The target is a DUF4440 domain-containing protein from Staphylococcaceae, or possibly one domain of it: MIDYEWQHLKPSNRKNKDKVLDILHPNFKEFGKSGKVFYKSDIKNMALNCDDFTINNFEVYELAEHARLCTYELVNNTRGVISNRSSVWQFYDGDWALLFHQGTEKY

The starting binder is a nanobody, numbered sequentially along its chain: QVQLVESGGGLVQAGGSLRLSCVVSGSISSSDIIGWYRQAPGKQRELVAAIYSSGRTRYVDSVKGRFTISKDNAKKTVYLQMNSLKPEDTADYFCNLWNQDLFNSDVWGQGTQVTVSS

Computed backbone of the complex, before any changes:
Amino acid sequence: MIDYEWQHLKPSNRKNKDKVLDILHPNFKEFGKSGKVFYKSDIKNMALNCDDFTINNFEVYELAEHARLCTYELVNNTRGVISNRSSVWQFYDGDWALLFHQGTEKY
Amino acid sequence: QVQLVESGGGLVQAGGSLRLSCVVSGSISSSDIIGWYRQAPGKQRELVAAIYSSGRTRYVDSVKGRFTISKDNAKKTVYLQMNSLKPEDTADYFCNLWNQDLFNSDVWGQGTQVTVSS
């Protein structure tokens, strides 16, 4: 699962965006820290940040045969901040797709 | 919709001071992080200073002790006080608003030019 998580975090993929969009479930959503909700359609129209990240403490929980919860610490080396992240992945249309993402800021 | 407007740039002699202002219009979340970036000709845009929602600040090493970022919540304004300016500080300075949401875009101002003459 960590390799799938990296697909949307890699700066080269975020610059191209097509690779990021390919791993998103059609019903993908992110709950933003501001209370905004971002859907896959919103991401199609965005210029994503291409920051440099490090993943720490990556864990995978098998919720069901076709569902995984991933939790990890994300270090943004470009911005000097750390967050805790959760991602829900669903096996969809022959591969794992990112269904849900949320982060909480660490101080 | 959030908009950022920078002011306070100009020409100054080495050793001088300038204060940049970034006025924020629209709704700001308490999770939003506001920072100053700069871009010299032919170089990549780099972080100069940021002020986080907690009030914590961060500076690039080359400006530590010379620059101070602060905010006035009542005026929705973020300041960059630049002291002991060097020719190497010459750049376009941009105000930026972002947060840690992975699938979100930064908000940028149009920038203000700072030129430090020897």
């Amino acid at each position: 699962m960590i390799d799938y998580e990296w697909q949307h975090l890699k700066p080269s993929n975020r610059k191209n965006k097509d690779k990021v969009l390919d791993i998103l479930h059609p019903n993908f959503k992110e709950f933003g820290k501001s209370g905004k909700v971002f859907y896959k359609s919103d991401i199609k129209n965005m210029a994503l940040n291409c920051d440099d990240f490090t993943i720490n403490n990556f864990e995978v929980y098998e919720l069901a045969e076709h569902a995984r919860l991933c939790t990890y610490e994300l270090v943004n080396n470009t911005r000097g901040v750390i967050s805790n992240r959760s991602s829900v992945w669903q096996f969809y249309d022959g591969d794992w797709a990112l269904l849900f993402h949320q982060g909480t800021e660490k101080y | 919709q959030v908009q950022l407007v920078e002011s306070g740039g100009g020409l100054v002699q080495a050793g001088g001071s300038l204060r940049l202002s970034c006025v924020v219009s629209g709704s700001i979340s308490s999770s939003d992080i506001i920072g100053w970036y700069r871009q010299a000709p032919g170089k990549q845009r780099e972080l100069v200073a940021a002020i986080y929602s907690s009030g914590r600040t961060r500076y690039v090493d080359s400006v530590k002790g010379r620059f101070t970022i602060s905010k006035d919540n009542a005026k929705k304004t973020v300041y960059l006080q630049m002291n002991s300016l060097k020719p190497e500080d010459t750049a376009d300075y941009f105000c930026n608003l972002w947060n840690q949401d992975l699938f979100n875009s930064d908000v940028w101002g149009q920038g203000t030019q700072v030129t430090v003459s020897s």

The site combines a largely hydrophobic pocket, lined by target residues H8, L9, V20, F28, I43 and F53, with a polar rim that includes R14, E30, K33, R79 and E105. The nanobody's CDR3 reaches into the pocket while CDR1 and CDR2 meet the rim. All structures and outcomes here come from a prediction model, and real binding may differ.

Each variant changes the incumbent, the best design so far, which begins as the starting nanobody.

## Larger aromatics in CDR3

Does S54G/R58E/L102Y/F103W raise predicted binding? The binder's S54 rests on target Y107, and its R58 hydrogen bonds to the backbone of target R79. Its L102 packs against the target's L9, F53, R85 and H101, and its F103 against H8, V20, F28, I43 and L48.

It doesn't; predicted binding falls sharply, and the model cannot place the nanobody reliably. The larger rings may crowd the pocket, though the CDR2 substitutions could also contribute.

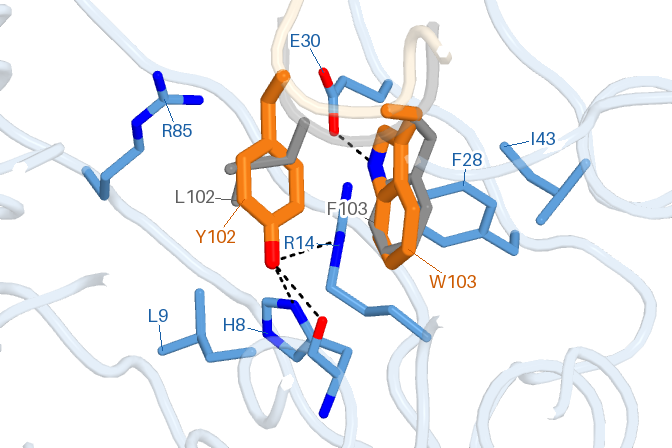
F103W and L102Y with target H8, L9, R14 and F28, showing old side chains in gray, new ones in orange and target residues in blue. Dashes in these pictures mark polar contacts in a single prediction; the text goes by what most predictions agree on, which may be fewer bonds.

## A longer acid at 101

Is I33N/S53V/D101E/F103L tolerated without loss of predicted affinity? The binder's I33 and S53 only graze the target, and F103 sits in the pocket. Its D101 packs on target G32 and F38 and hydrogen bonds to the K33 backbone, but lies near the like-charged E30.

No, predicted affinity is lost, and the pose becomes uncertain. Glutamate keeps the negative charge, while leucine may fill less of the pocket than phenylalanine.

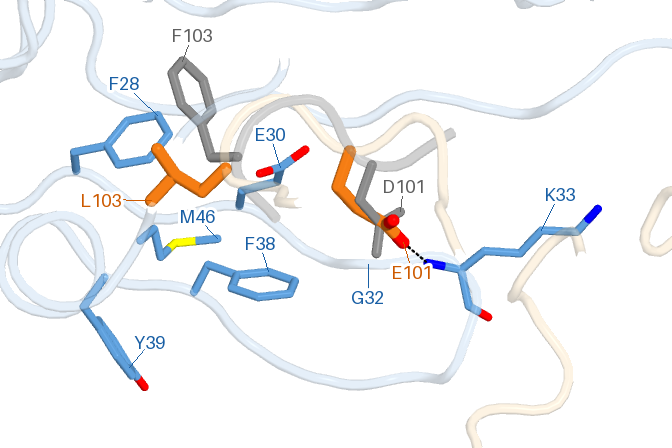
F103L and D101E with target F28, E30, K33 and F38.

## The far end of CDR3

What does S31D/F103L/S105V/D106K do to binding strength? Besides the pocket residue F103, this replaces the binder's S31, which touches target K33, and its S105, which hydrogen bonds to the target's A47 backbone. Binder D106 bonds to target N49 and forms a salt bridge with R79.

Predicted strength drops steeply, with no dependable pose. Valine lacks serine's hydroxyl, and lysine would bring a positive charge toward target R79, so both are plausible costs.

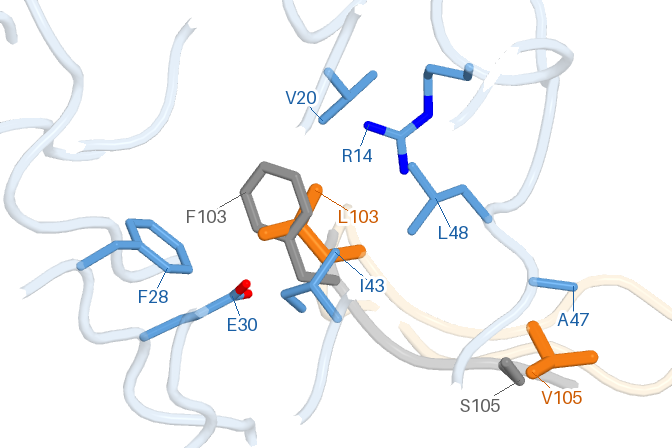
F103L and S105V with target V20, F28, I43 and A47.

## Replacing two aspartates

Does R58Q/D101K/L102Y/D106Y strengthen binding? The binder's R58 and D106 both hold target R79, its D101 lies beside target E30, and its L102 occupies the pocket.

It doesn't; binding is predicted to be much weaker, and no convincing complex forms. Lysine might suit target E30, but any benefit could be hidden by the lost salt bridge or the bulkier pocket residue.

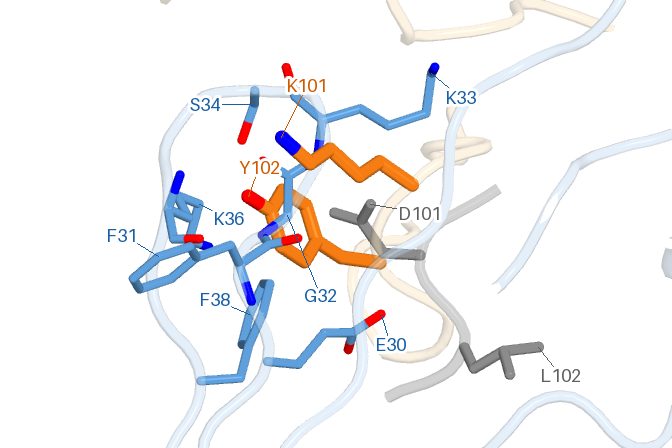
L102Y and D101K, laid onto the earlier design's pose, with target E30, G32, K33 and F38.

## Amides at 102 and 103

Can the binder take R58E/L102Q/F103N/S105F without losing affinity? Its L102 and F103 supply the pocket packing, while R58 and S105 bond to the target backbone at R79 and A47.

No, modelled affinity falls heavily and the placement is unreliable. Burying amides among nonpolar side chains generally costs hydrogen bonds to water, which may be part of the problem.

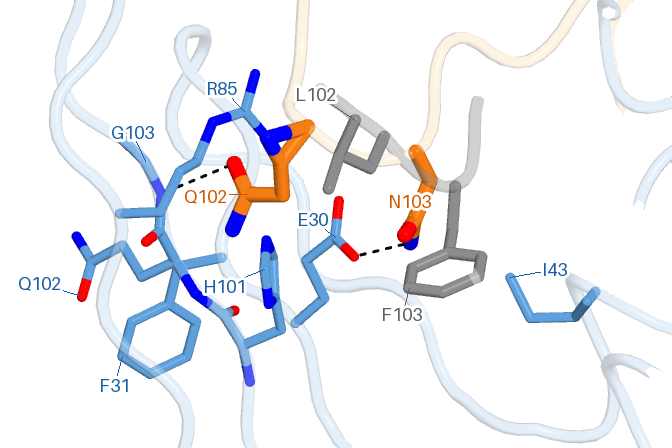
F103N and L102Q with the target's E30, I43, R85 and H101.

## Moving the ring

How does S54G/R56M/L102F/F103I affect binding strength? The binder's S54 touches target Y107 and its R56 brushes G80. In the pocket, the aromatic ring moves from binder position 103 to 102.

Predicted strength decreases, leaving the pose in doubt. Both pocket residues remain hydrophobic, so shape may matter as well as greasiness.

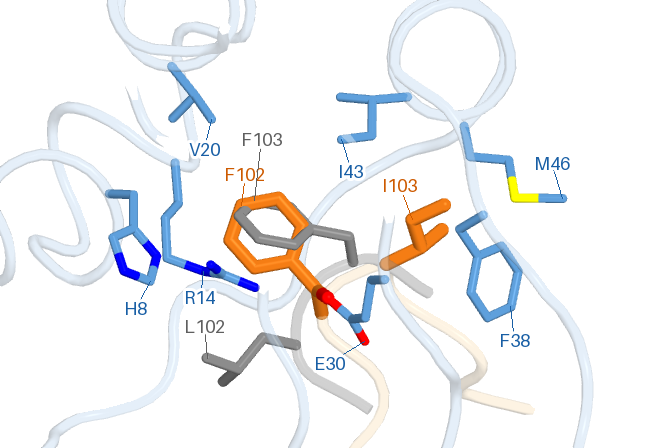
L102F and F103I with target H8, R14, V20 and I43.

## A pair of isoleucines

Does I33T/Y52K/L102I/F103I improve binding? Along with the pocket pair and the lightly engaged I33, it replaces binder Y52, which packs on target V81 and hydrogen bonds to the R79 backbone.

It doesn't; expected binding is far lower, without a trustworthy pose. Isoleucine branches close to the backbone and may fit the pocket poorly, although losing the tyrosine could matter too.

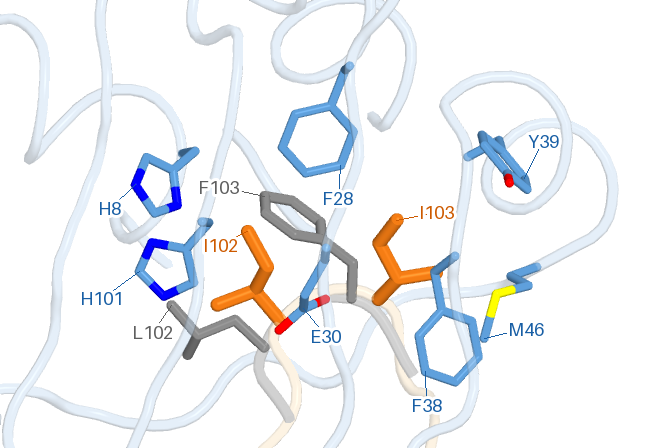
F103I and L102I with target H8, F28, E30 and F38.

## Around the rim

Is S31Q/S54F/R58Q/D101Y tolerated? The binder's S31 and D101 contact target K33, its S54 meets Y107, and its R58 bonds to the R79 backbone.

No, the predicted loss of affinity is large, and the model finds no settled position. The pocket pair is unchanged, so it evidently cannot secure the predicted complex alone. Added bulk at the rim is a possible cause.

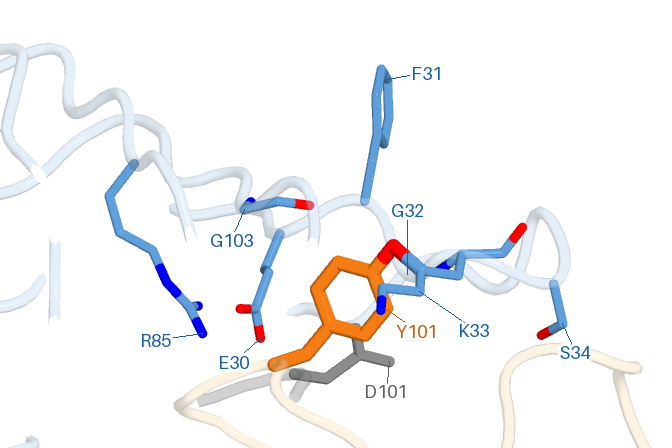
D101Y with target E30, G32, K33 and R85.

## An acid at 102

What is the impact of Y52F/R58Y/L102E/F103L? The binder's Y52 and R58 both hydrogen bond to the backbone of target R79, and its L102 and F103 fill the pocket.

Computed binding strength decreases, and the pose is unresolved. Glutamate would put a charge against the target's nonpolar L9 and F53, and phenylalanine lacks the hydroxyl of binder Y52.

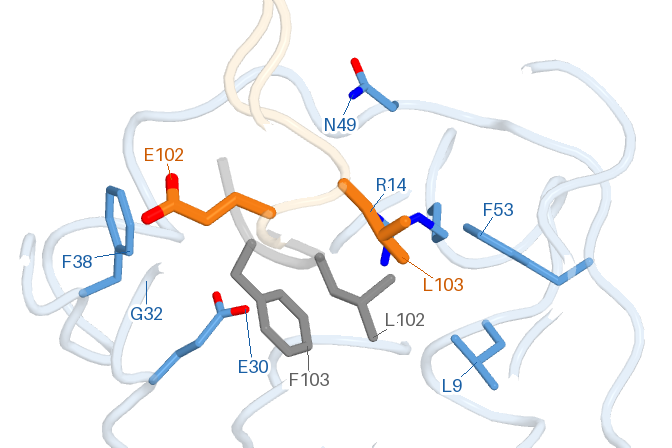
F103L and L102E, laid onto the earlier design's pose, with target L9, R14, E30 and F53.

## Isoleucine at 100

Does S54D/R58S/Q100I/N104Q raise binding? Binder Q100 packs on target K33 and V81 and hydrogen bonds to E105. The binder's N104 skims target F38, M46 and N49, while S54 and R58 contact target Y107 and R79.

It does, in the prediction, and this variant becomes the incumbent. Binder I100 lies against the target's K33, G103, T104 and E105, keeping the backbone bond to R85, and binder Q104 packs on target F38. The binder's D54 and S58 make little or no contact, and its D106 loses the bond to target N49. Better packing along the target's strands may outweigh the lost hydrogen bonds, though no substitution is tested alone.

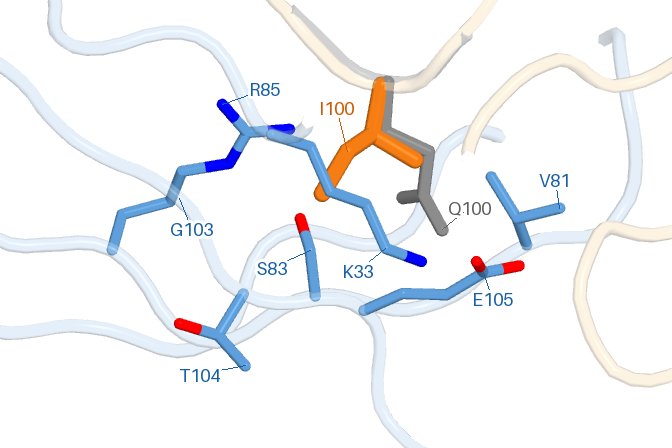
Q100I with the target's K33, R85, G103, T104 and E105.

## Valine at 102

Does affinity survive S31K/I33V/D101E/L102V? The binder's S31 and D101 touch target K33, its I33 grazes E105, and its L102 now also reaches target L74.

No, predicted affinity drops greatly and no firm pose emerges. Valine may be too short for the pocket, and the new lysine could repel target K33.

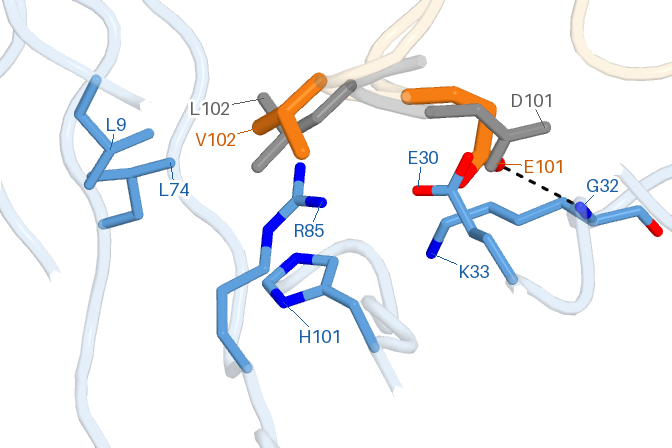
L102V and D101E with the target's L9, E30, K33 and L74.

## Hydrophobic residues in CDR1 and CDR2

How does S29V/S31L/D54L/L102Y change binding strength? The binder's S29 and D54 lightly touch target S34 and Y107, its S31 rests on K33, and its L102 is in the pocket.

Modelled strength decreases greatly, with the placement uncertain. Tyrosine at 102 again accompanies a loss, though nonpolar groups may also suit the rim poorly.

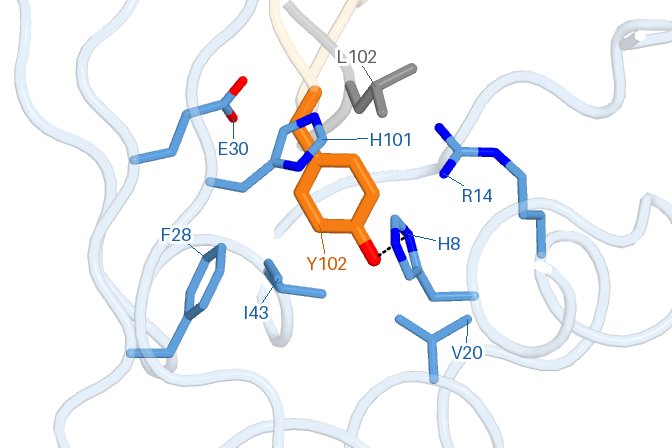
L102Y with target H8, R14, V20 and F28.

## More acid in CDR3

Does W98F/I100D/Q104D/D106E increase binding? Binder W98 packs on target R79 and V81, I100 on the target strand from G103 to E105, and Q104 on target F38. Binder D106 pairs with target R79.

It doesn't; predicted binding is much poorer, with no credible pose. Aspartate at 100 would trade hydrophobic packing for a negative charge near target E105, one likely penalty.

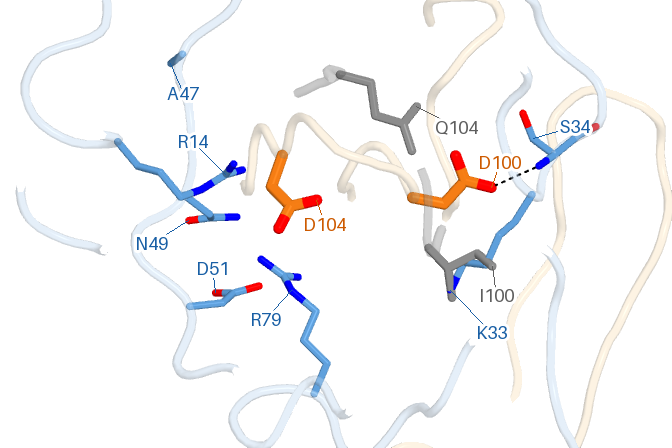
I100D and Q104D with target R14, K33, N49 and R79.

## Rearranging the charges

Is S29D/Y52R/S58N/D101R tolerated without loss of affinity? The binder's S29 grazes target S34, its Y52 contacts R79 and V81, and its S58 has no steady partner. Binder D101 still sits near target E30.

Yes, and predicted affinity even improves, making this the incumbent. Binder D29 hydrogen bonds to target S34 and forms a salt bridge with K36, while binder R52 forms one with target E105. The binder's N58 bonds to the target's R79 backbone, and its R101 packs on E30, G32 and F38. Binder D106 regains target N49, although I100 loses target K33. Better charge matching probably helps, but the credit belongs to the set.

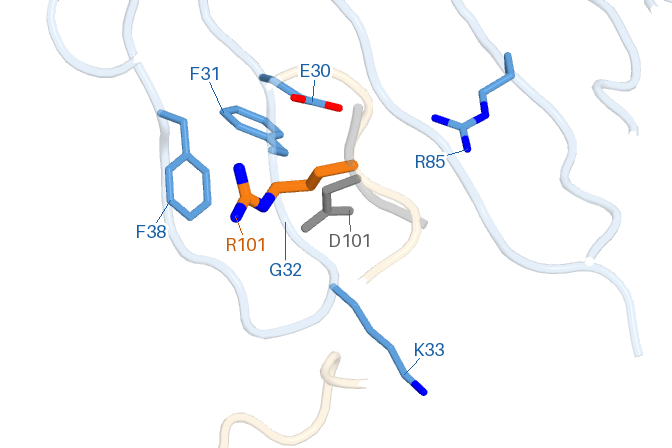
D101R with target E30, G32, K33 and F38.

## Phenylalanines at 52 and 98

What effect does D32N/R52F/W98F/R101D have on binding strength? Binder D32 has no steady contact. The binder's R52 pairs with target E105, W98 packs on target R79 and V81, and R101 lies against target E30.

Predicted strength decreases. Binder F98 keeps the same partners and N32 remains unengaged. The binder's F52 packs on target V81 and E105 without a salt bridge, its D101 again puts an acid near target E30, and its D29 loses target S34 and K36. Poorer charge matching is the likely explanation.

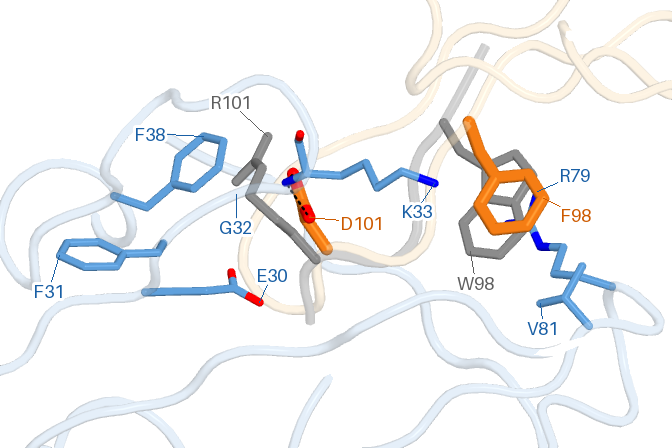
R101D and W98F with target E30, F38, R79 and V81.

## Four substitutions in CDR3

Does W98F/R101D/L102Y/S105A raise binding? The binder's W98 covers target R79 and V81, R101 meets target E30, L102 fills the pocket, and S105 bonds to the target's A47 backbone.

It doesn't; computed binding is far weaker. Binder Y102 hydrogen bonds to target H8 but gives up leucine's packing on L9, F53, L74 and R85, a trade that probably costs more than it returns. In addition, binder A105 has no steady contact, F98 loses target V81, and D101 sits near target E30.

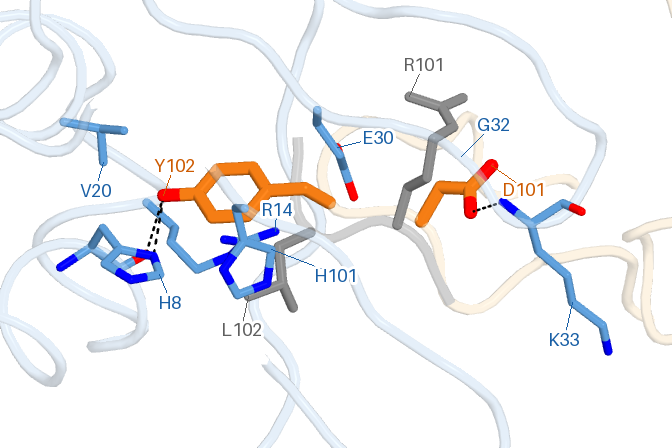
L102Y and R101D with target H8, R14, E30 and H101.

## Proline at 102

Can the incumbent accept S31G/R56Q/R101K/L102P? Its S31 touches target K33, its R56 now forms a salt bridge with target E105 and packs on Y107, and its R101 lies against E30. Besides filling the pocket, binder L102 makes backbone hydrogen bonds to target R14 and E30.

No, expected affinity falls sharply and the pose becomes unreliable. Proline has no backbone NH to donate and could distort the loop, while glutamine cannot keep the salt bridge.

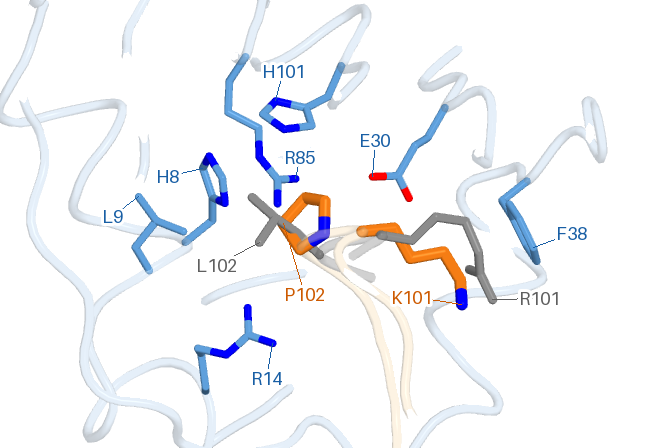
L102P and R101K with target L9, R14, E30 and R85.

## What this target wants

The best design carries S29D/Y52R/S54D/R58N/Q100I/D101R/N104Q relative to the start, and is predicted to bind far better, with a confidently modelled interface: QVQLVESGGGLVQAGGSLRLSCVVSGSIDSSDIIGWYRQAPGKQRELVAAIRSDGRTNYVDSVKGRFTISKDNAKKTVYLQMNSLKPEDTADYFCNLWNIRLFQSDVWGQGTQVTVSS

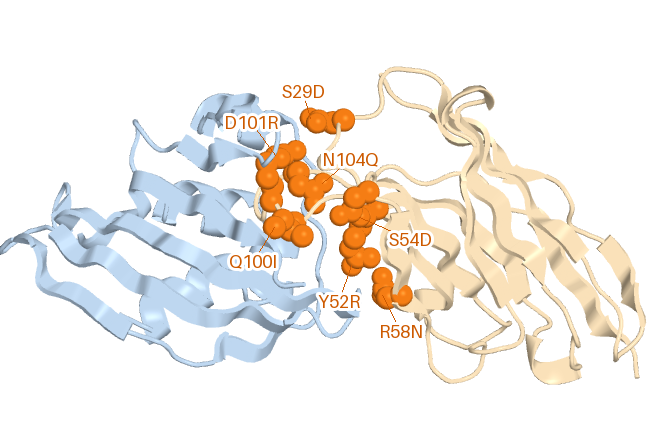
The whole final complex, with the target in pale blue, the binder in pale orange and side chains that differ from the start as orange spheres.

The predictions favor leucine at binder position 102 and phenylalanine at 103, filling the pocket while their backbone bonds to the target at R14 and E30. Every variant that changes either fares worse, though always with other substitutions present. Nearby, they favor the binder's hydrophobic I100 against the target strand, W98 over target R79 and V81, and S105 bonded to the target's A47 backbone.

At the rim, they favor complementary charges: binder D29 with target K36, R52 and R56 with target E105, R101 beside target E30, and D106 with target R79. Binder N58 adds a hydrogen bond to the target backbone. The predictions argue against resizing the pocket pair, making it polar, putting proline at 102, or placing acids next to the target's E30 and E105.